# Tuning an antibody Fv against a Marivirga DUF4440 protein

The starting design was an antibody Fv lying across a largely β-strand surface of a DUF4440 domain-containing protein from Marivirga. All structures and binding changes here were computed, not measured. Numbering runs sequentially along each chain.

Target sequence: MKAIILMLGLFLHSDSMNSVENQMILQEVLNIEEFKQYISKNPRFVGSQNPQIILLSHEMIDKSAKLEINQIPIKIVDSETAKVNEKIFFIEIQSFKIRNKKASLSLNYKNARLYFEENKRITMVADLKKVDGEWLISQYEVKEISISD

Starting Fv: VH: EVQLQESGPSLVKPSQTLSLTCSVTGDSIDFGAWSWIRKFPGNKLEYMGYISYWFGPKYHPSLKSRISITRDTSKNQYYLQLNSVTTEDTATYYCASNDDEVWGAGTTVTVSS VL: DIVLTQSPATLSVTPGDSVSLSCRASQSVDYFLHWYQQKSHESPRLLIKYHKFRSSGIPSRFSGSGSGTDFTLSINSVETEDFGMYFCQQQRGNFFTFGGGTKLEIK

Modelled complex:
Amino acid sequence: MKAIILMLGLFLHSDSMNSVENQMILQEVLNIEEFKQYISKNPRFVGSQNPQIILLSHEMIDKSAKLEINQIPIKIVDSETAKVNEKIFFIEIQSFKIRNKKASLSLNYKNARLYFEENKRITMVADLKKVDGEWLISQYEVKEISISD
Amino acid sequence: EVQLQESGPSLVKPSQTLSLTCSVTGDSIDFGAWSWIRKFPGNKLEYMGYISYWFGPKYHPSLKSRISITRDTSKNQYYLQLNSVTTEDTATYYCASNDDEVWGAGTTVTVSS
Amino acid sequence: DIVLTQSPATLSVTPGDSVSLSCRASQSVDYFLHWYQQKSHESPRLLIKYHKFRSSGIPSRFSGSGSGTDFTLSINSVETEDFGMYFCQQQRGNFFTFGGGTKLEIK
């Protein structure tokens, strides 16, 4: 009885902490100022009554996760559905790794102006470290990358 | 508990290549950033460079033409090579972990004829 | 290249004094600034990471403040074990750099 309860407690605690922790890590990366500037300068959001940022679904992020950029809420959308519609602009997680107190992320952002006018997308890579219970960016790089034809 | 240990020669002749090894236990070097730092006589520190998955290797510009930082994840070791050394490369060499929280004890390298 | 300028170069104090050490960056490093202590014959020891967070085991008399280009390490009531060298280090540029150091010595 006691051993089973301990096992269940560890299992449930670990799963809950992983889901919350993954959301905290991703939110910290989304808060990178150089990245947010691409969101704040997006004409789609200027004057919009109901702006929404699309994040493609990923196994590391719970679909019910509450995420935002500049107080604009993020909607998590199935990646297969979003990718067949060329008019959908989205953030896509390319890599998401966590080990101990370290995390590493790579994101792509399909931005409408860059995509159609310049054949570019935005790539962001970030490393994080957990310090006093908080995930902090330790290093990052935000780049406009030419889309290979 | 993460531990780093430098190994290599204590004496190198001018114009030769200095080669050092950092052996890491308690963490894997395939994740995060792993650094080489040196302290000169006179207590000046130089961040020589680091290697990481996304961003490295990266080197101090004054060393860029003669420094190499590499790794072997199967041995959990990473390496410093410094070519064409002079007496001005005499220093204590440290390896250090991600965000430089854990340091090796250092190895003193003298460059002398 | 991001140059870090530390001042003063030497600070002579009596145990019990409170002191502030300055680090100024040639361009913004946001919060990506760390403080190290190095005592004679020891490896450098990380004191403050990400401008204000004490590393594990660092006494509360050490605190960091500032952001952007101007940073301060404060030591409240200096103790005899605090004498030695103090370095700032930035982690924002294309490569990392140290400041020239401040020597904290007994008066």

Heavy Asp27 and Asp30 formed salt bridges with target Lys102 and Arg99, while heavy Phe31 packed between Lys97 and Ser104 of the target. Heavy Trp54 and Phe55 flanked target Val125, and CDR-H3 met target Lys129. Light Phe32, Tyr50 and Phe53 lay along the target stretch from Val131 to Tyr140.

## 1. Heavy p.Gly32Leu + p.Trp54Phe

Introducing heavy p.Gly32Leu + p.Trp54Phe left predicted affinity about the same. Leu32 reached target Lys102 and Asp127, where glycine had made no steady contact. Phe54 still packed around target Val125 but could not reproduce tryptophan's hydrogen bond to Ser104. Gains and losses may have cancelled, and the starting design remained the current lead.

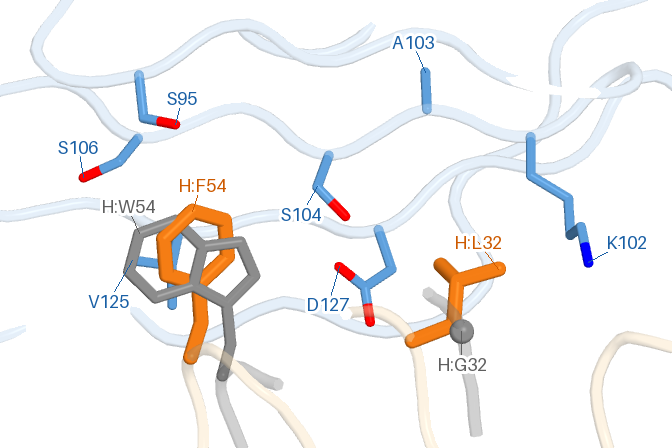
Heavy p.Gly32Leu + p.Trp54Phe near target Lys102, Ser104, Val125 and Asp127, with old side chains gray, new ones orange and target residues blue. Each close-up shows one of several predicted models, with close polar atoms joined by dashes; the discussion ignores those that don't recur across predictions.

## 2. Heavy p.Phe55Leu + p.Asp99Val

Against the target, heavy p.Phe55Leu + p.Asp99Val made for a better predicted binder. Leu55 kept phenylalanine's packing on target Val125 and Gln139 to Glu141 but left Asp127, which gained a hydrogen bond from heavy Ser52. Asp99 had packed on target Lys129, whereas Val99 only grazed it and Ser138. Removing the ring may have made room for polar pairing, though neither substitution was tested alone. This mutant became the current lead.

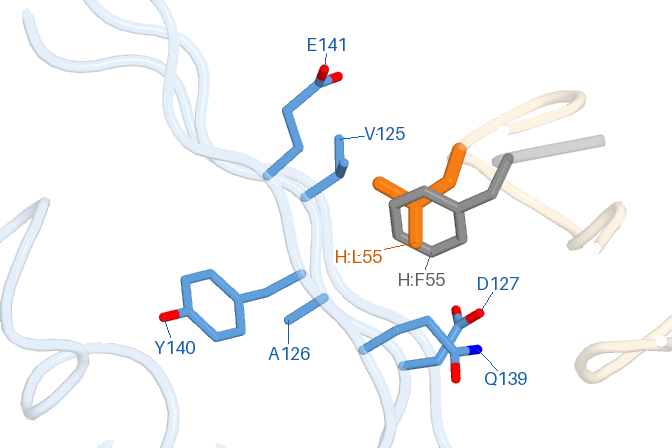
Heavy p.Phe55Leu beside target Val125, Asp127, Gln139 and Glu141.

## 3. Light p.Phe53His

The model indicated that light p.Phe53His left the interface about as strong as before. Phenylalanine had packed on target Val131, Asp132 and Leu136. Histidine kept Val131, lost Leu136 and hydrogen-bonded to Asp132, apparently an even trade. The current lead kept Phe53.

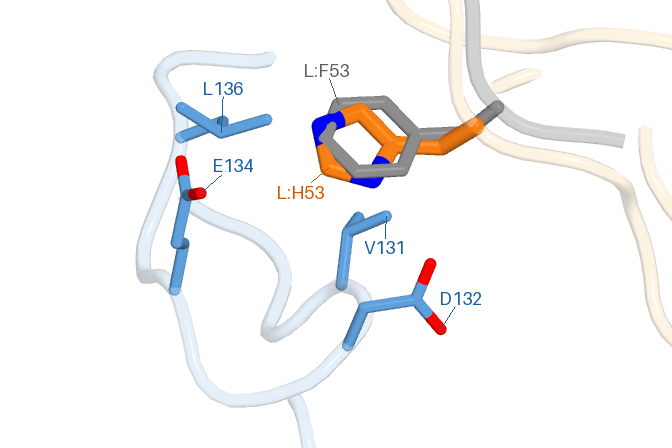
Light p.Phe53His near target Val131, Asp132 and Leu136.

## 4. Light p.Phe32Tyr + p.Arg92Lys

For this binder, light p.Phe32Tyr + p.Arg92Lys was predicted to hinder binding severely. In the current lead, Phe32 packed on target Ile137 and Tyr140, and Arg92 formed a salt bridge with target Glu34. The mutant could not be placed reliably and was dropped. Either the added hydroxyl or lysine's shorter reach might have been responsible.

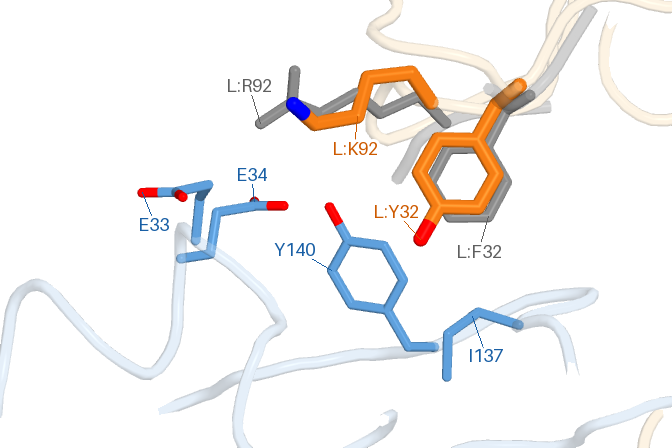
Light p.Phe32Tyr + p.Arg92Lys with target Glu34, Ile137 and Tyr140.

## 5. Heavy p.Tyr50Ile

Introducing heavy p.Tyr50Ile raised predicted affinity. Tyrosine had packed on target Gln139, which isoleucine scarcely reached. Heavy Lys58 exchanged a salt bridge with target Glu141 for a hydrogen bond to the Tyr140 backbone, and heavy Asn98 lost its bond to Gln139. These contacts do not explain the gain well, although a smaller side chain may have eased crowding. Ile50 was carried forward.

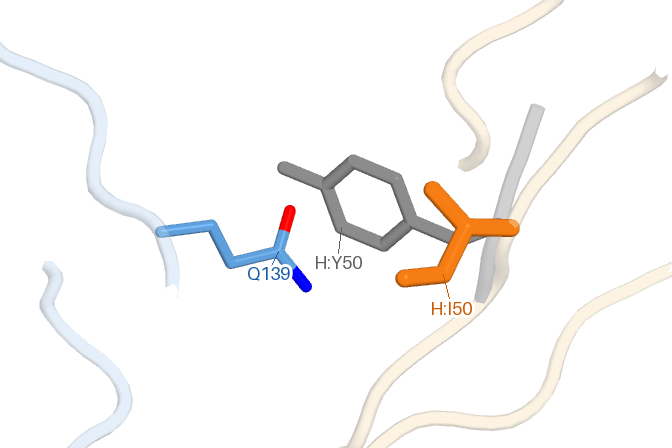
Heavy p.Tyr50Ile opposite target Gln139.

## 6. Heavy p.Gly32Leu

Against the target, heavy p.Gly32Leu alone made for a worse predicted binder. Where glycine had just brushed target Lys102, leucine packed on it and Asp127. Some neighbours gained contacts, but heavy Ser52 lost its hydrogen bond to Asp127, and heavy Trp54 and Leu55 lost some packing. The extra bulk probably shifted CDR-H2, a cost that the different surroundings in mutant 1 may have offset. Gly32 stayed.

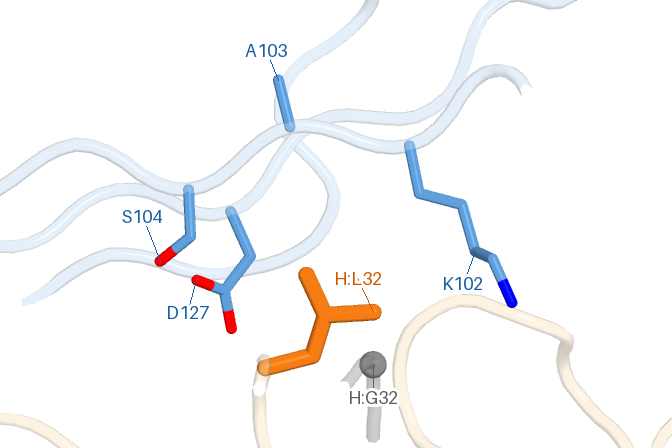
Heavy p.Gly32Leu between target Lys102 and Asp127.

## 7. Light p.Tyr31Leu

The model indicated that light p.Tyr31Leu greatly weakened the interface. Tyrosine had packed on target Leu136 and Ile137 and hydrogen-bonded to Glu28 and the Ile137 backbone. Leucine offers neither ring nor hydroxyl, which plausibly explains why no dependable binding mode emerged. Tyr31 was retained.

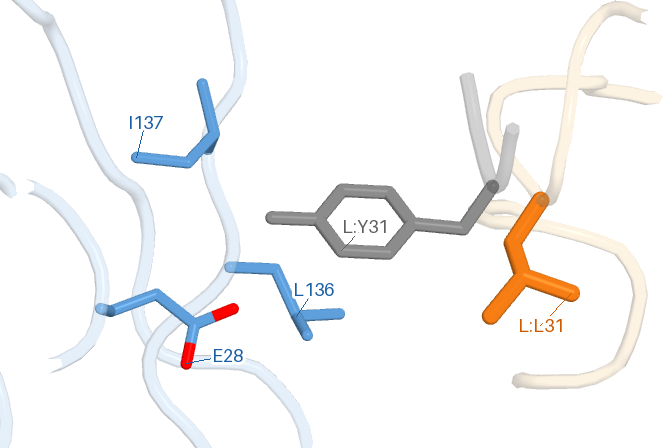
Light p.Tyr31Leu near target Glu28, Leu136 and Ile137.

## 8. Heavy p.Lys58Glu + p.Val99Ile

For this binder, heavy p.Lys58Glu + p.Val99Ile was expected to hinder binding badly. Lys58 had hydrogen-bonded to the target Tyr140 backbone, while Val99 lightly touched target Lys129 and Ser138. The mutant's placement was uncertain, and it was discarded. A negative charge near target Glu141 could be repulsive, but the larger Ile99 could not be ruled out.

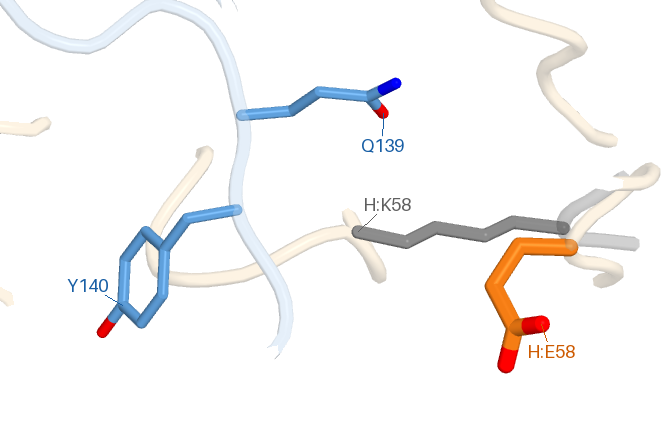
Heavy p.Lys58Glu beside target Gln139 and Tyr140.

## 9. Heavy p.Phe31Asp + p.Leu55Val

Introducing heavy p.Phe31Asp + p.Leu55Val lowered predicted affinity. Asp31 replaced the ring's broad packing with salt bridges to target Lys97 and Arg99, while heavy Asp30 lost its own bridge to Arg99. Val55 gained target Ala126 and Tyr140 but lost Glu141, and heavy Trp54 no longer hydrogen-bonded to target Ser104. Charge pairing may have been poor compensation for lost packing, though the substitutions were not separated. Neither was kept.

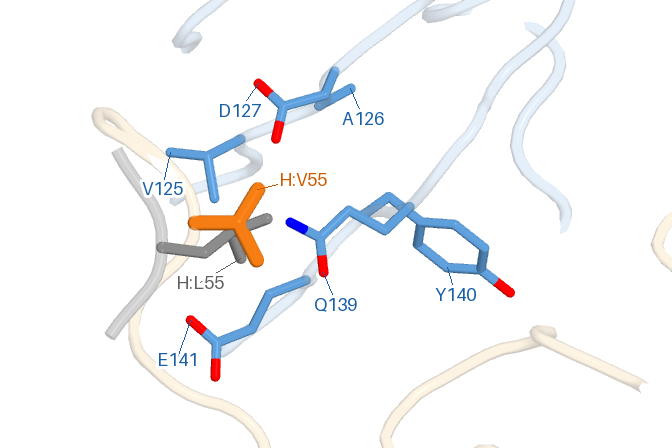
Heavy p.Leu55Val near target Val125, Ala126, Tyr140 and Glu141.

## 10. Heavy p.Asp27Tyr + light p.Phe32Glu

Against the target, heavy p.Asp27Tyr + light p.Phe32Glu made for a far worse predicted binder. Tyrosine could not keep Asp27's salt bridge to target Lys102, and glutamate put a charge where Phe32 had packed on target Ile137 and Tyr140. Either could explain the lack of a convincing complex. The current lead stood.

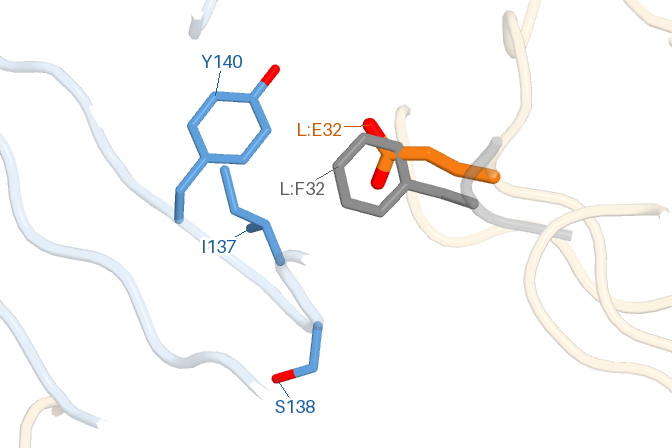
Light p.Phe32Glu, overlaid on the earlier design's pose, with target Ile137, Ser138 and Tyr140.

## 11. Light p.Phe53His

The model indicated that light p.Phe53His, now alongside heavy Ile50, left the interface about as strong. Histidine kept the packing on target Val131 and Asp132 and again traded Leu136 for a hydrogen bond to Asp132. This partly polar spot seemed to accept either ring, and Phe53 stayed.

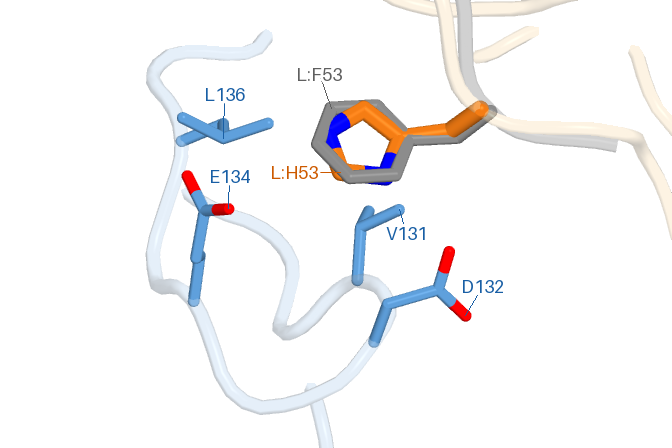
Light p.Phe53His facing target Val131, Asp132 and Leu136.

## 12. Heavy p.Tyr53Trp + light p.Phe53Leu

For this binder, heavy p.Tyr53Trp + light p.Phe53Leu was computed to hinder binding sharply. Heavy Tyr53 had hydrogen-bonded to target Lys97, and light Phe53 had covered target Val131, Asp132 and Leu136. The rejected mutant gave no trustworthy arrangement, so the lost hydroxyl, tryptophan's bulk and the missing light-chain ring all remained possible causes.

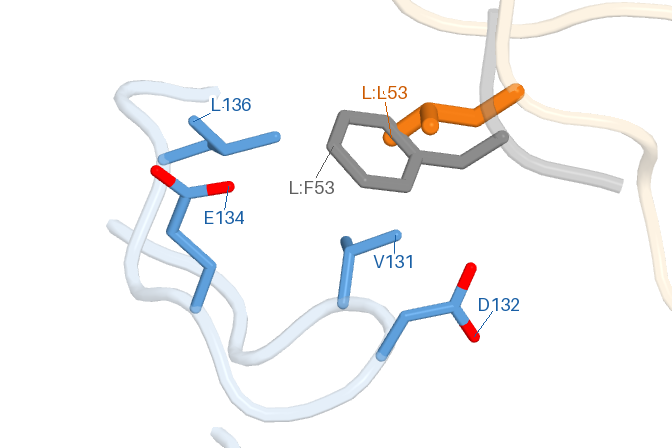
Light p.Phe53Leu near target Val131, Asp132 and Leu136.

## 13. Light p.Tyr50Glu

Introducing light p.Tyr50Glu lowered predicted affinity steeply. Tyrosine had packed on target Val131 and Leu136 to Ser138, hydrogen-bonding to the backbone of Ile137 and Ser138. Glutamate probably suited this largely hydrophobic patch poorly, and the Fv could no longer be positioned with confidence. Light Tyr50 stayed.

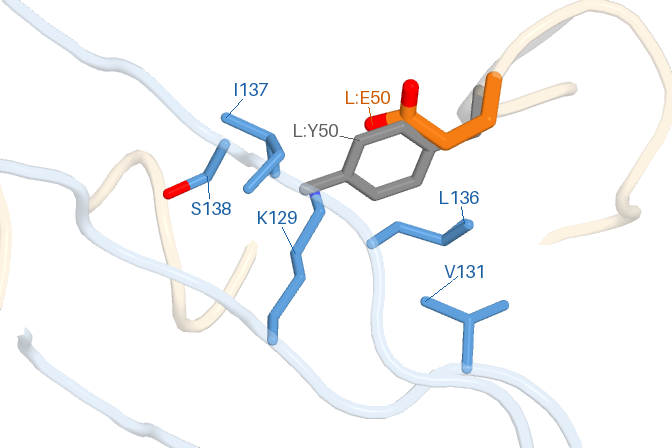
Light p.Tyr50Glu with target Val131, Leu136, Ile137 and Ser138.

## 14. Heavy p.Phe31His

Against the target, heavy p.Phe31His made for a much worse predicted binder. Phenylalanine had lain on target Lys97, Arg99 and Lys102 to Ser104, and histidine yielded no reliable complex. Together with mutant 9, this suggested that the site favored a nonpolar ring, perhaps against the long aliphatic stems of its basic residues. Phe31 was kept.

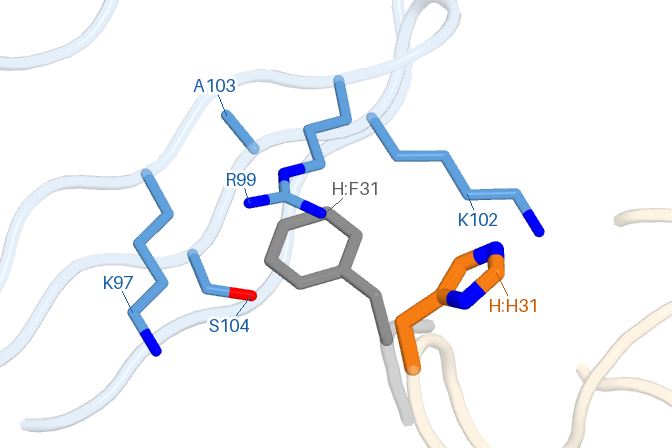
Heavy p.Phe31His among target Lys97, Arg99, Lys102 and Ser104.

## 15. Heavy p.Trp54Phe + p.Leu55Ile

The model indicated that heavy p.Trp54Phe + p.Leu55Ile strengthened the interface. Phe54 gave up target Ser95 and the Ser104 hydrogen bond but reached Lys97, still packing on Ser104 and Val125. Ile55 added target Ala126 and Tyr140 to leucine's contacts with Val125, Gln139 and Glu141. The pair may have fitted the strands more closely, though neither earned individual credit. This mutant became the current lead.

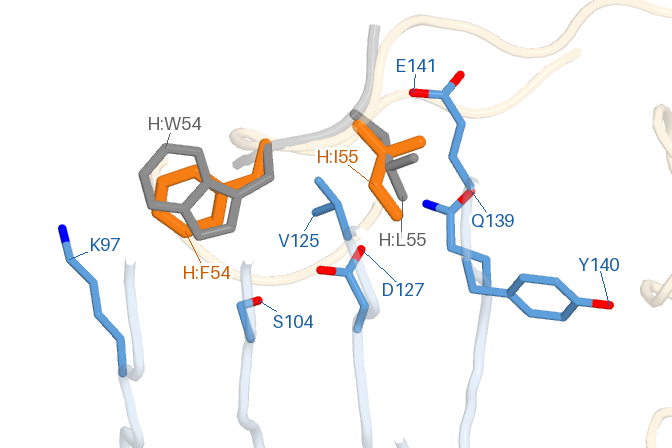
Heavy p.Trp54Phe + p.Leu55Ile over target Lys97, Ser104, Val125 and Tyr140.

## 16. Light p.Phe32Asn

For this binder, light p.Phe32Asn was predicted to be roughly binding-neutral. A hydrogen bond to the target Ile137 backbone replaced the packing on Ile137 and Tyr140. The ring therefore looked dispensable, which cautioned against blaming its loss alone in mutant 10. Phe32 stayed.

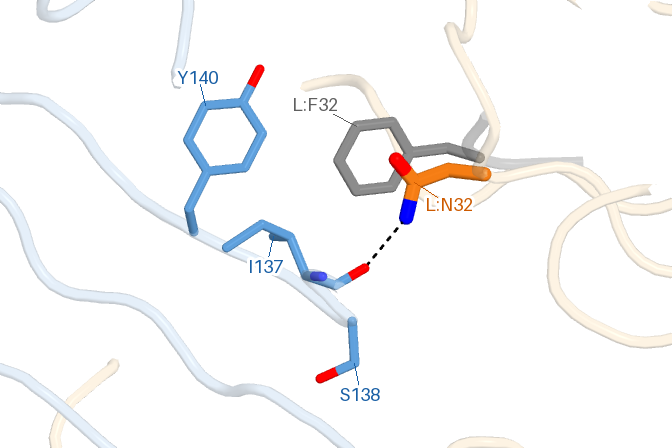
Light p.Phe32Asn beside target Ile137, Ser138 and Tyr140.

## The final design and what the target favors

Mutant 15 was best overall, with a confidently modelled interface and far better predicted binding than the start. It carried heavy p.Tyr50Ile + p.Trp54Phe + p.Phe55Ile + p.Asp99Val and an unchanged light chain.

Final Fv: VH: EVQLQESGPSLVKPSQTLSLTCSVTGDSIDFGAWSWIRKFPGNKLEYMGIISYFIGPKYHPSLKSRISITRDTSKNQYYLQLNSVTTEDTATYYCASNVDEVWGAGTTVTVSS VL: DIVLTQSPATLSVTPGDSVSLSCRASQSVDYFLHWYQQKSHESPRLLIKYHKFRSSGIPSRFSGSGSGTDFTLSINSVETEDFGMYFCQQQRGNFFTFGGGTKLEIK

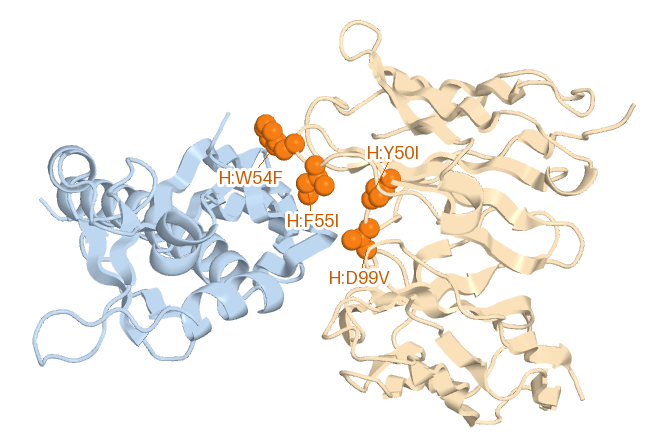
The final complex, with the target pale blue, the binder pale orange and side chains differing from the start as orange spheres.

The predictions favored aromatic anchors: heavy Phe31 on the target's basic Lys97 to Ser104 patch, and light Tyr31 and Tyr50, combining packing with hydrogen bonds, around target Leu136 and Ile137. In CDR-H2 they favored less bulk, with Ile50 near target Gln139 and the Phe54 and Ile55 pair over Val125. Heavy Asp27, Asp30, Ser52 and Lys58 and light Arg92 supplied polar contacts, though none was tested alone. Light 53 tolerated histidine, and light 32 asparagine.

The predictions argued against polar replacements at heavy 31, added bulk at heavy 32, leucine at light 31 and an acid at light 50.